# A nanobody interface on an Alveolata dynein light chain

The nanobody covers a largely hydrophobic surface of a dynein light chain from Alveolata, where helix and strand residues form a patch rich in aromatic side chains, bordered by a few charges. All structures and binding outcomes here are computed, not measured.

Target sequence: MFAKRGRFECQGVISLFKNERRSFCEVAQFIKKEFDKAFQGAWHVFVGKHFGAWVTYEAHKLVYFHIGQAGFLIYKHG

Starting nanobody (VHH): QVQLVESGGGSVQAGGSLRLSCAASGKTSSIAIMGWFRQAPGKEREGVAALLVRSGVAYYADSVKGRFTVSLDNAKNTVYLQMNSLKPEDTALYYCAAVAVLRDSSGNQSPDKYWGQGTQVTVSA

Structure prediction before any mutation:
């Protein structure tokens, strides 16, 4: 359950690029923060190499792409 | 409503460097993510790098980490891909891409993907 007060610690491979050491959950958090700040509504973000998702989202408010083997699912609901 | 134009492709020997550019125009303030994808002959298109426009946070495919750097010049609405230590397997048509959140005809904000026409990179052994 997505509890408003809960924090789920992220697991995943951190990019070892210079000055950048981030897990998949940290990447997802950055994306969510930017989308919530810049656009209306509540945005939800999944980043990872292997996940399934079954979500309800507002019509046309979903984008999905890969960078390498990492998938990025971004959608609006709420 | 967002247009992307790539440049900077060419031919280079293995170990060499190239810098790709992608100029964005139109509703550029609506761009949230800019990135680079590539497609080699007979292969599926793959994402190479992406950059969050506002924070500058970048993510890279494992195959290019440490060799490629994505960056943004906000004044010119231009994203760059600096490619160092190039290998023959980097040979591909490179596309600039953007995720922008624009209002549709009903006034609803919708994220969508925008693509350039691509620029060829060829790395010979």
């Amino acid at each position: 359950m997505f509890a408003k007060r809960g924090r789920f610690e992220c697991q995943g491979v951190i990019s070892l690029f210079k000055n950048e050491r981030r897990s998949f959950c940290e990447v997802a958090q950055f994306i969510k923060k930017e989308f919530d700040k810049a656009f209306q509504g509540a945005w939800h973000v999944f980043v990872g190499k292997h996940f399934g998702a079954w979500v309800t989202y507002e019509a046309h408010k979903l984008v999905y792409f890969h960078i390498g083997q990492a998938g990025f699912l971004i959608y609006k609901h709420g | 409503q967002v247009q992307l134009v790539e440049s900077g492709g060419g031919s280079v020997q293995a170990g060499g460097s190239l810098r790709l550019s992608c100029a964005a125009s139109g509703k550029t303030s609506s761009i949230a993510i800019m990135g680079w994808f590539r497609q080699a002959p007979g292969k599926e298109r793959e994402g190479v790098a992406a950059l969050l426009v506002r924070s500058g946070v970048a993510y890279y495919a494992d195959s290019v980490k440490g060799r490629f750097t994505v960056s943004l010049d906000n004044a010119k609405n231009t994203v760059y891909l600096q490619m160092n230590s190039l290998k023959p397997e980097d040979t591909a048509l490179y596309y600039c891409a953007a995720v922008a959140v624009l209002r549709d005809s009903s006034g609803n904000q919708s994220p969508d993907k925008y693509w350039g026409q691509g620029t060829q990179v060829t790395v010979s052994a």

Numbering is sequential along each chain and follows no antibody scheme. The binder's CDR1 and CDR2 loops meet the helical side, around target Glu34 and Phe35, while CDR3 and part of the framework cover the strands. Each trial applies a script-chosen edit to the incumbent, the best design so far.

## CDR1, CDR2 and the helical edge

Trial 1, Arg54→Asn in CDR2, leaves predicted binding about the same. Arginine rests against target Ala38, whereas asparagine only grazes Ala38 and Glu34. The long side chain seems to contribute little, and the starting design remains the incumbent.

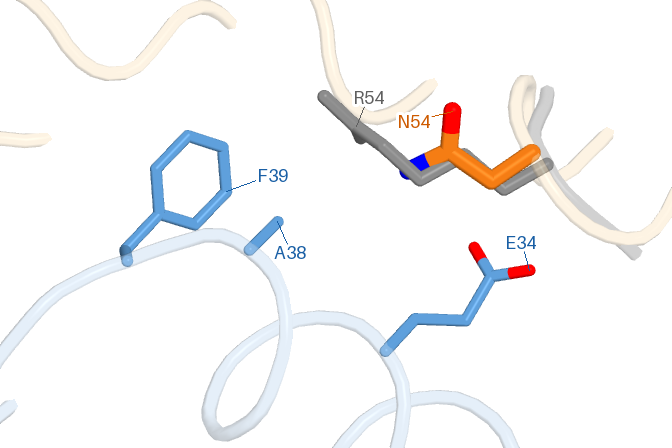
Arg54→Asn with target Glu34, Ala38 and Phe39; close-ups show the old side chain in gray, the new one in orange and target residues in blue. Here and below, any dashes link polar atoms that lie close in one sampled model; only those that persist from model to model count as bonds in the text.

Trial 2 evaluates Arg54→Pro, which neither helps nor hurts modelled binding. Proline has no steady target contact, and the salt bridge from binder Asp62 to target Lys49 also disappears. Position 54 appears tolerant, although neither replacement is kept.

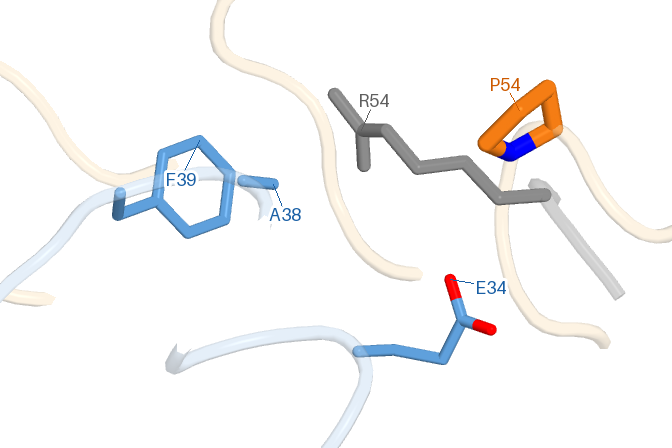
Arg54→Pro with target Glu34, Ala38 and Phe39.

With Ser55→His in trial 3, the binder is expected to bind far less strongly. This CDR2 serine hydrogen-bonds to target Glu34 through both backbone and side chain. A bulky ring may not fit that arrangement, but the histidine variant cannot be placed reliably, so the cause is uncertain. Serine stays.

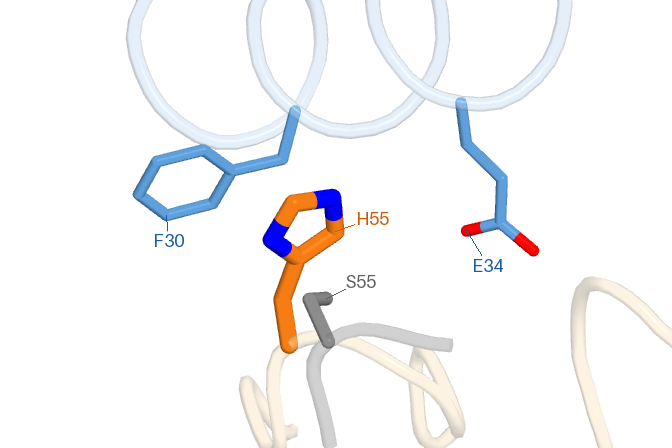
Ser55→His with target Phe30 and Glu34.

In trial 4, Ser30→Asp in CDR1 produces predicted binding comparable to the incumbent's and is not adopted. Serine only brushes target Phe39, and aspartate makes no lasting contact, so the new charge probably sits outside the interface.

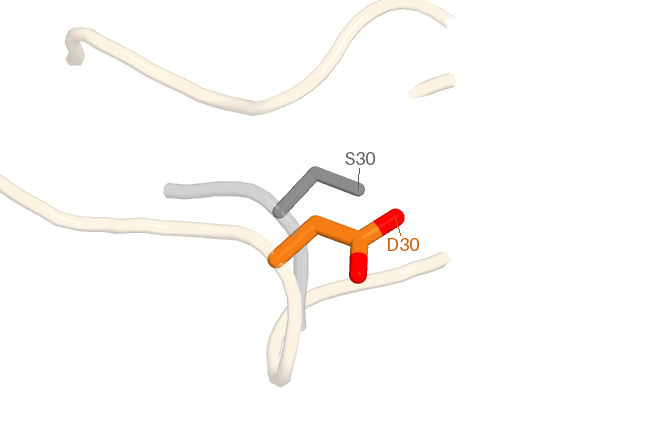
Ser30→Asp, with no target residue near enough to draw.

## CDR3, CDR2 and the hydrophobic face

Trial 5, Pro111→Leu in CDR3, makes predicted binding better. Proline lies against target Trp43, Lys61, Leu62 and Val63. Leucine keeps these, reaches Phe35 and Ile74, and adds a backbone-to-backbone hydrogen bond with target His60. Its longer reach and freer backbone plausibly outweigh some packing lost at binder Ile33, Val99 and Gln109. This design becomes the incumbent.

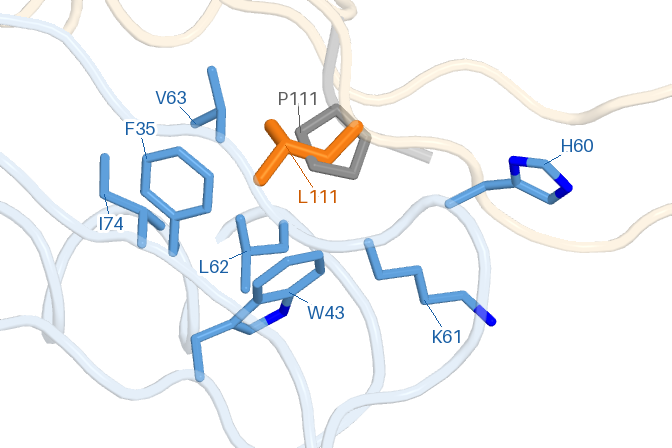
Pro111→Leu with target Phe35, Trp43, His60, Lys61, Leu62, Val63 and Ile74.

Trial 6 tests Lys113→Pro in CDR3, which hurts modelled binding and is dropped. Lysine leans on target Val63 and hydrogen-bonds to the backbone of Tyr64. Proline, which cannot donate a hydrogen bond, only skims Val63. That loss is a likely cause, although binder Asp62 also loses its salt bridge.

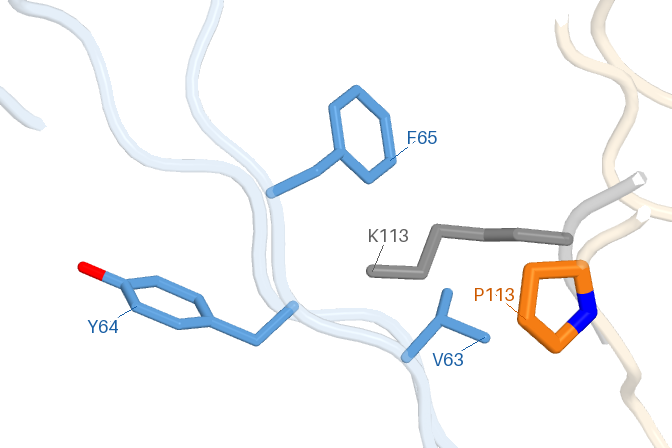
Lys113→Pro with target Val63, Tyr64 and Phe65.

With Leu52→Phe in trial 7, the binder is predicted to bind less strongly. The CDR2 leucine fits against target Phe30, Ile31 and Glu34, whereas phenylalanine meets Ile31 and Phe72. Binder Val101 and Leu111 also lose target Trp43 and Ile74, respectively, suggesting that the ring disturbs how CDR3 sits. Leucine is retained.

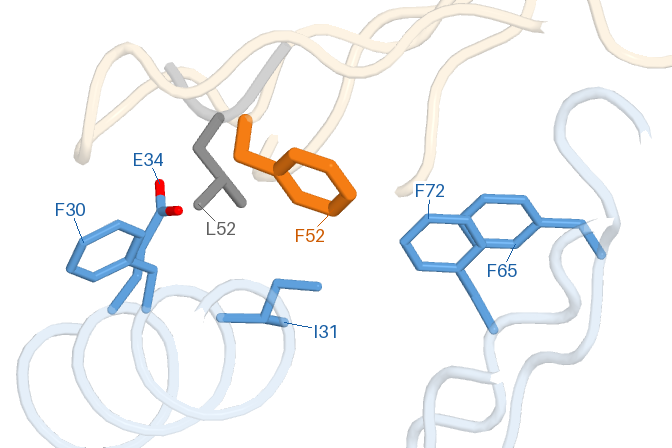
Leu52→Phe with target Phe30, Ile31, Glu34, Phe65 and Phe72.

In trial 8, Gln109→Ile in CDR3 produces far looser computed binding than the incumbent's. Glutamine hydrogen-bonds to the backbone of target Gln40 and touches Lys61. Isoleucine contacts target Lys61 and Lys76 but has no polar group for that bond. This may explain the drop, along with losses elsewhere, including binder Val101 against target Trp43. The edit is discarded.

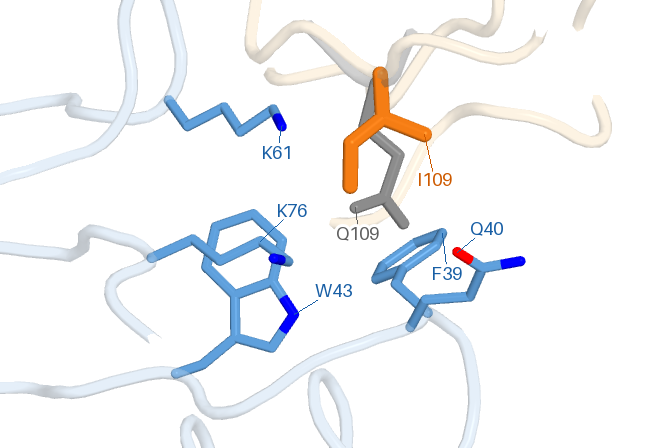
Gln109→Ile with target Phe39, Gln40, Trp43, Lys61 and Lys76.

Trial 9, Lys113→Asn, makes predicted binding worse, so lysine stays. Like proline, asparagine loses the bond to target Tyr64 and hardly reaches Val63. Since two quite different residues share this result, lysine's length probably matters, and polarity alone seems insufficient.

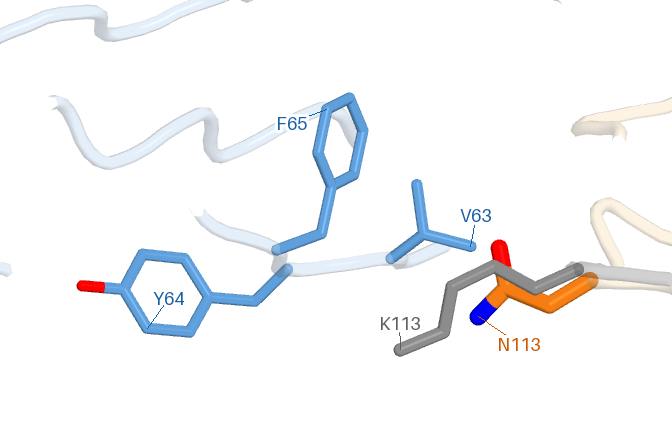
Lys113→Asn with target Val63, Tyr64 and Phe65.

Trial 10 evaluates Val101→Leu in CDR3, which helps modelled binding. Both residues contact target Phe39 and Trp43, but leucine exchanges Phe35 for Lys61. The longer side chain may fit better between the aromatic rings and the lysine's hydrocarbon stem. The new incumbent carries Val101→Leu/Pro111→Leu.

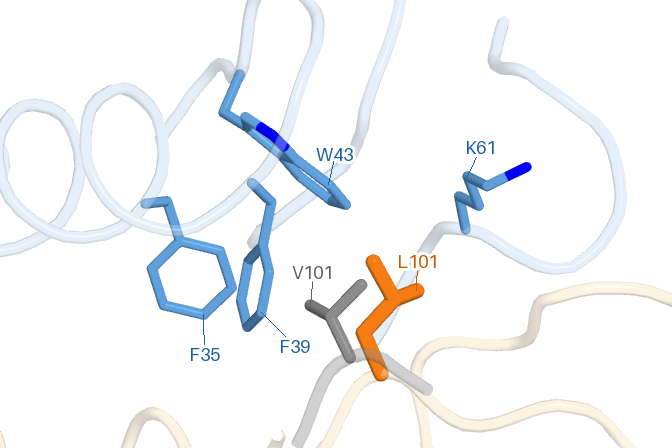
Val101→Leu with target Phe35, Phe39, Trp43 and Lys61.

With Val99→Ile in trial 11, the binder is expected to bind about as strongly as before. This CDR3 valine lightly touches target Phe35, Val63 and Phe65, and isoleucine settles against the latter two. The closer packing brings no clear benefit, and valine remains.

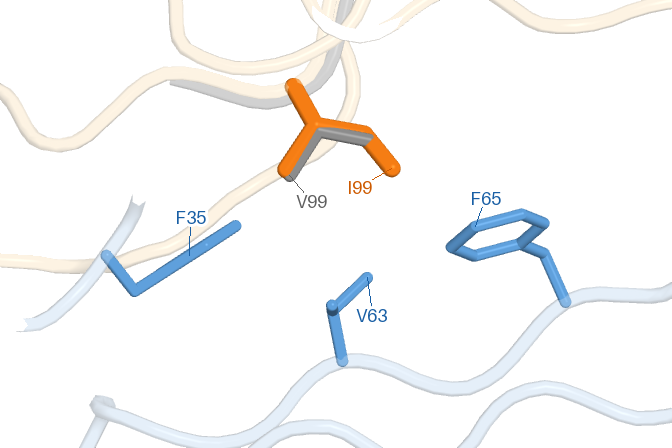
Val99→Ile with target Phe35, Val63 and Phe65.

In trial 12, Leu111→Tyr produces far looser predicted binding and is rejected. Tyrosine preserves most of leucine's contacts, including the bond to target His60, but loses Ile74. Binder framework residue Phe37 also parts from target Phe65 and Ile67. A large ring with a polar tip may fit this hydrophobic site poorly and displace neighboring packing.

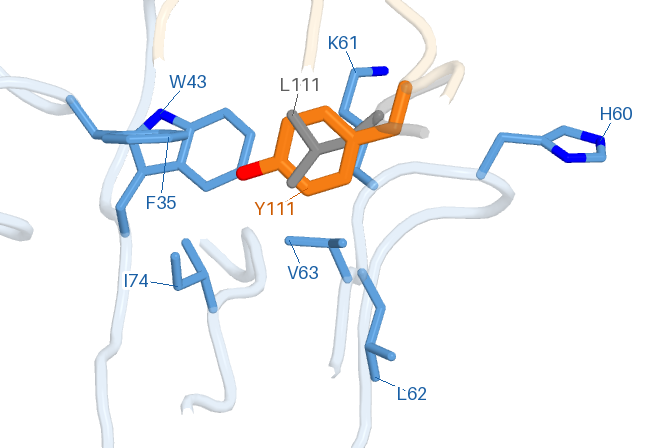
Leu111→Tyr with target Phe35, Trp43, His60, Lys61, Leu62, Val63 and Ile74.

## The flanks of the interface

Trial 13, Ala32→Asp in CDR1, makes computed binding worse. Both residues sit against target Phe35 and Phe39, but aspartate brings a negative charge close to target Glu34, which loses its hydrogen bond with the backbone of binder Arg54. Repulsion is the likely explanation, and alanine is kept.

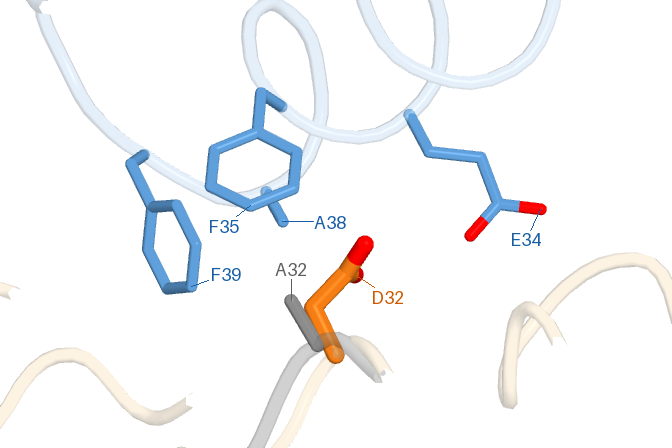
Ala32→Asp with target Glu34, Phe35, Ala38 and Phe39.

Trial 14 tests Tyr59→Phe in CDR2, which has little effect on modelled binding. Tyrosine contacts target Phe24, Ile67, Ala70 and Phe72, while phenylalanine contacts Val27, Ile31 and Phe72. One set of hydrophobic neighbors apparently substitutes for the other. The incumbent keeps tyrosine.

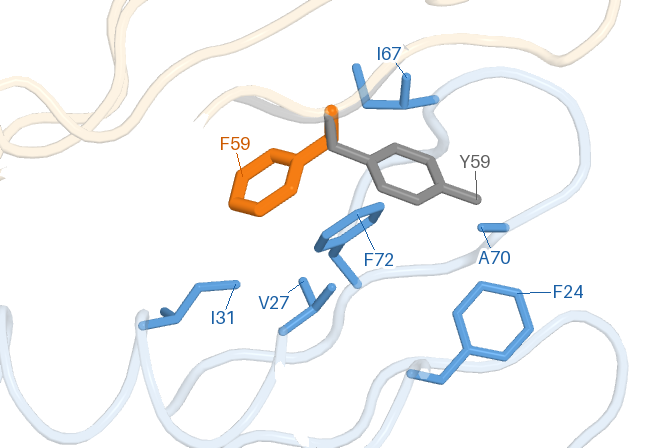
Tyr59→Phe with target Phe24, Val27, Ile31, Ile67, Ala70 and Phe72.

With Ala58→Ser in trial 15, the binder is predicted to bind about equally well. The CDR2 alanine has no consistent target partner, and serine merely brushes target Arg22, probably too lightly to matter. The edit is not carried forward.

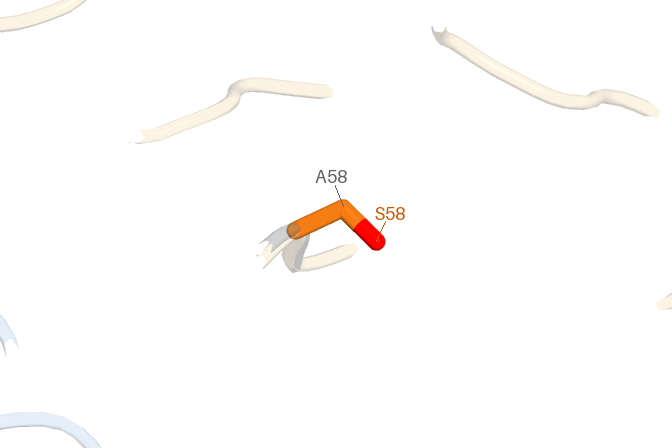
Ala58→Ser, with no target residue near enough to draw.

In trial 16, Ser110→Thr in CDR3 produces roughly equivalent computed binding. Threonine's extra methyl group seems to firm up a glancing contact with target His60, but with no evident gain, so the incumbent stands.

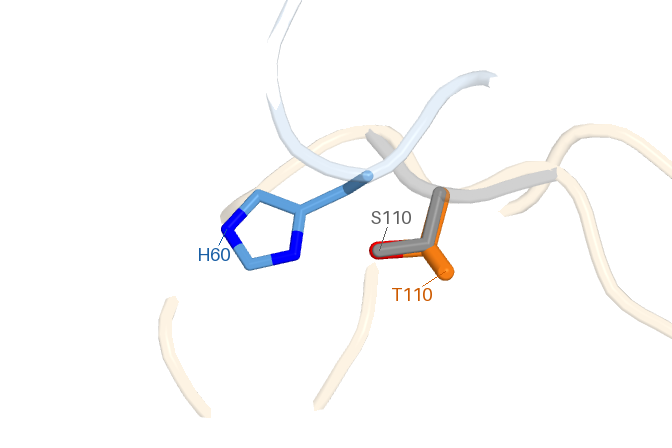
Ser110→Thr with target His60.

## The whole interface

The best design carries Val101→Leu/Pro111→Leu. It is predicted to bind far better than the starting nanobody, and its interface is modelled with confidence.

Final sequence: QVQLVESGGGSVQAGGSLRLSCAASGKTSSIAIMGWFRQAPGKEREGVAALLVRSGVAYYADSVKGRFTVSLDNAKNTVYLQMNSLKPEDTALYYCAAVALLRDSSGNQSLDKYWGQGTQVTVSA

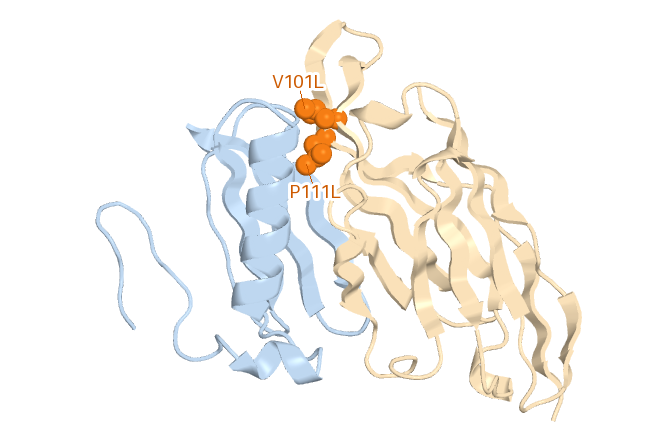
The final complex, with the target in pale blue, the binder in pale orange and the Val101→Leu/Pro111→Leu side chains as orange spheres.

The predictions favor medium-sized aliphatic side chains on the hydrophobic face: leucine at binder positions 101 and 111, around target Trp43, and at position 52 against the helix. Either tyrosine or phenylalanine serves at binder position 59. Binder Phe37 and Gly47 add framework contacts, although neither is tested by an edit.

Among polar binder residues, they favor small Ser55 beside target Glu34 and long Lys113 reaching the backbone of target Tyr64. Binder Gln109 is also preferred to isoleucine, though its bond to target Gln40 is not among the final design's steady contacts.

The predictions argue against phenylalanine at binder position 52, histidine at 55, tyrosine at 111, shorter side chains at 113 and a negative charge at 32. The edits tried at 30, 54, 58, 99 and 110 make little predicted difference, even where they add contact.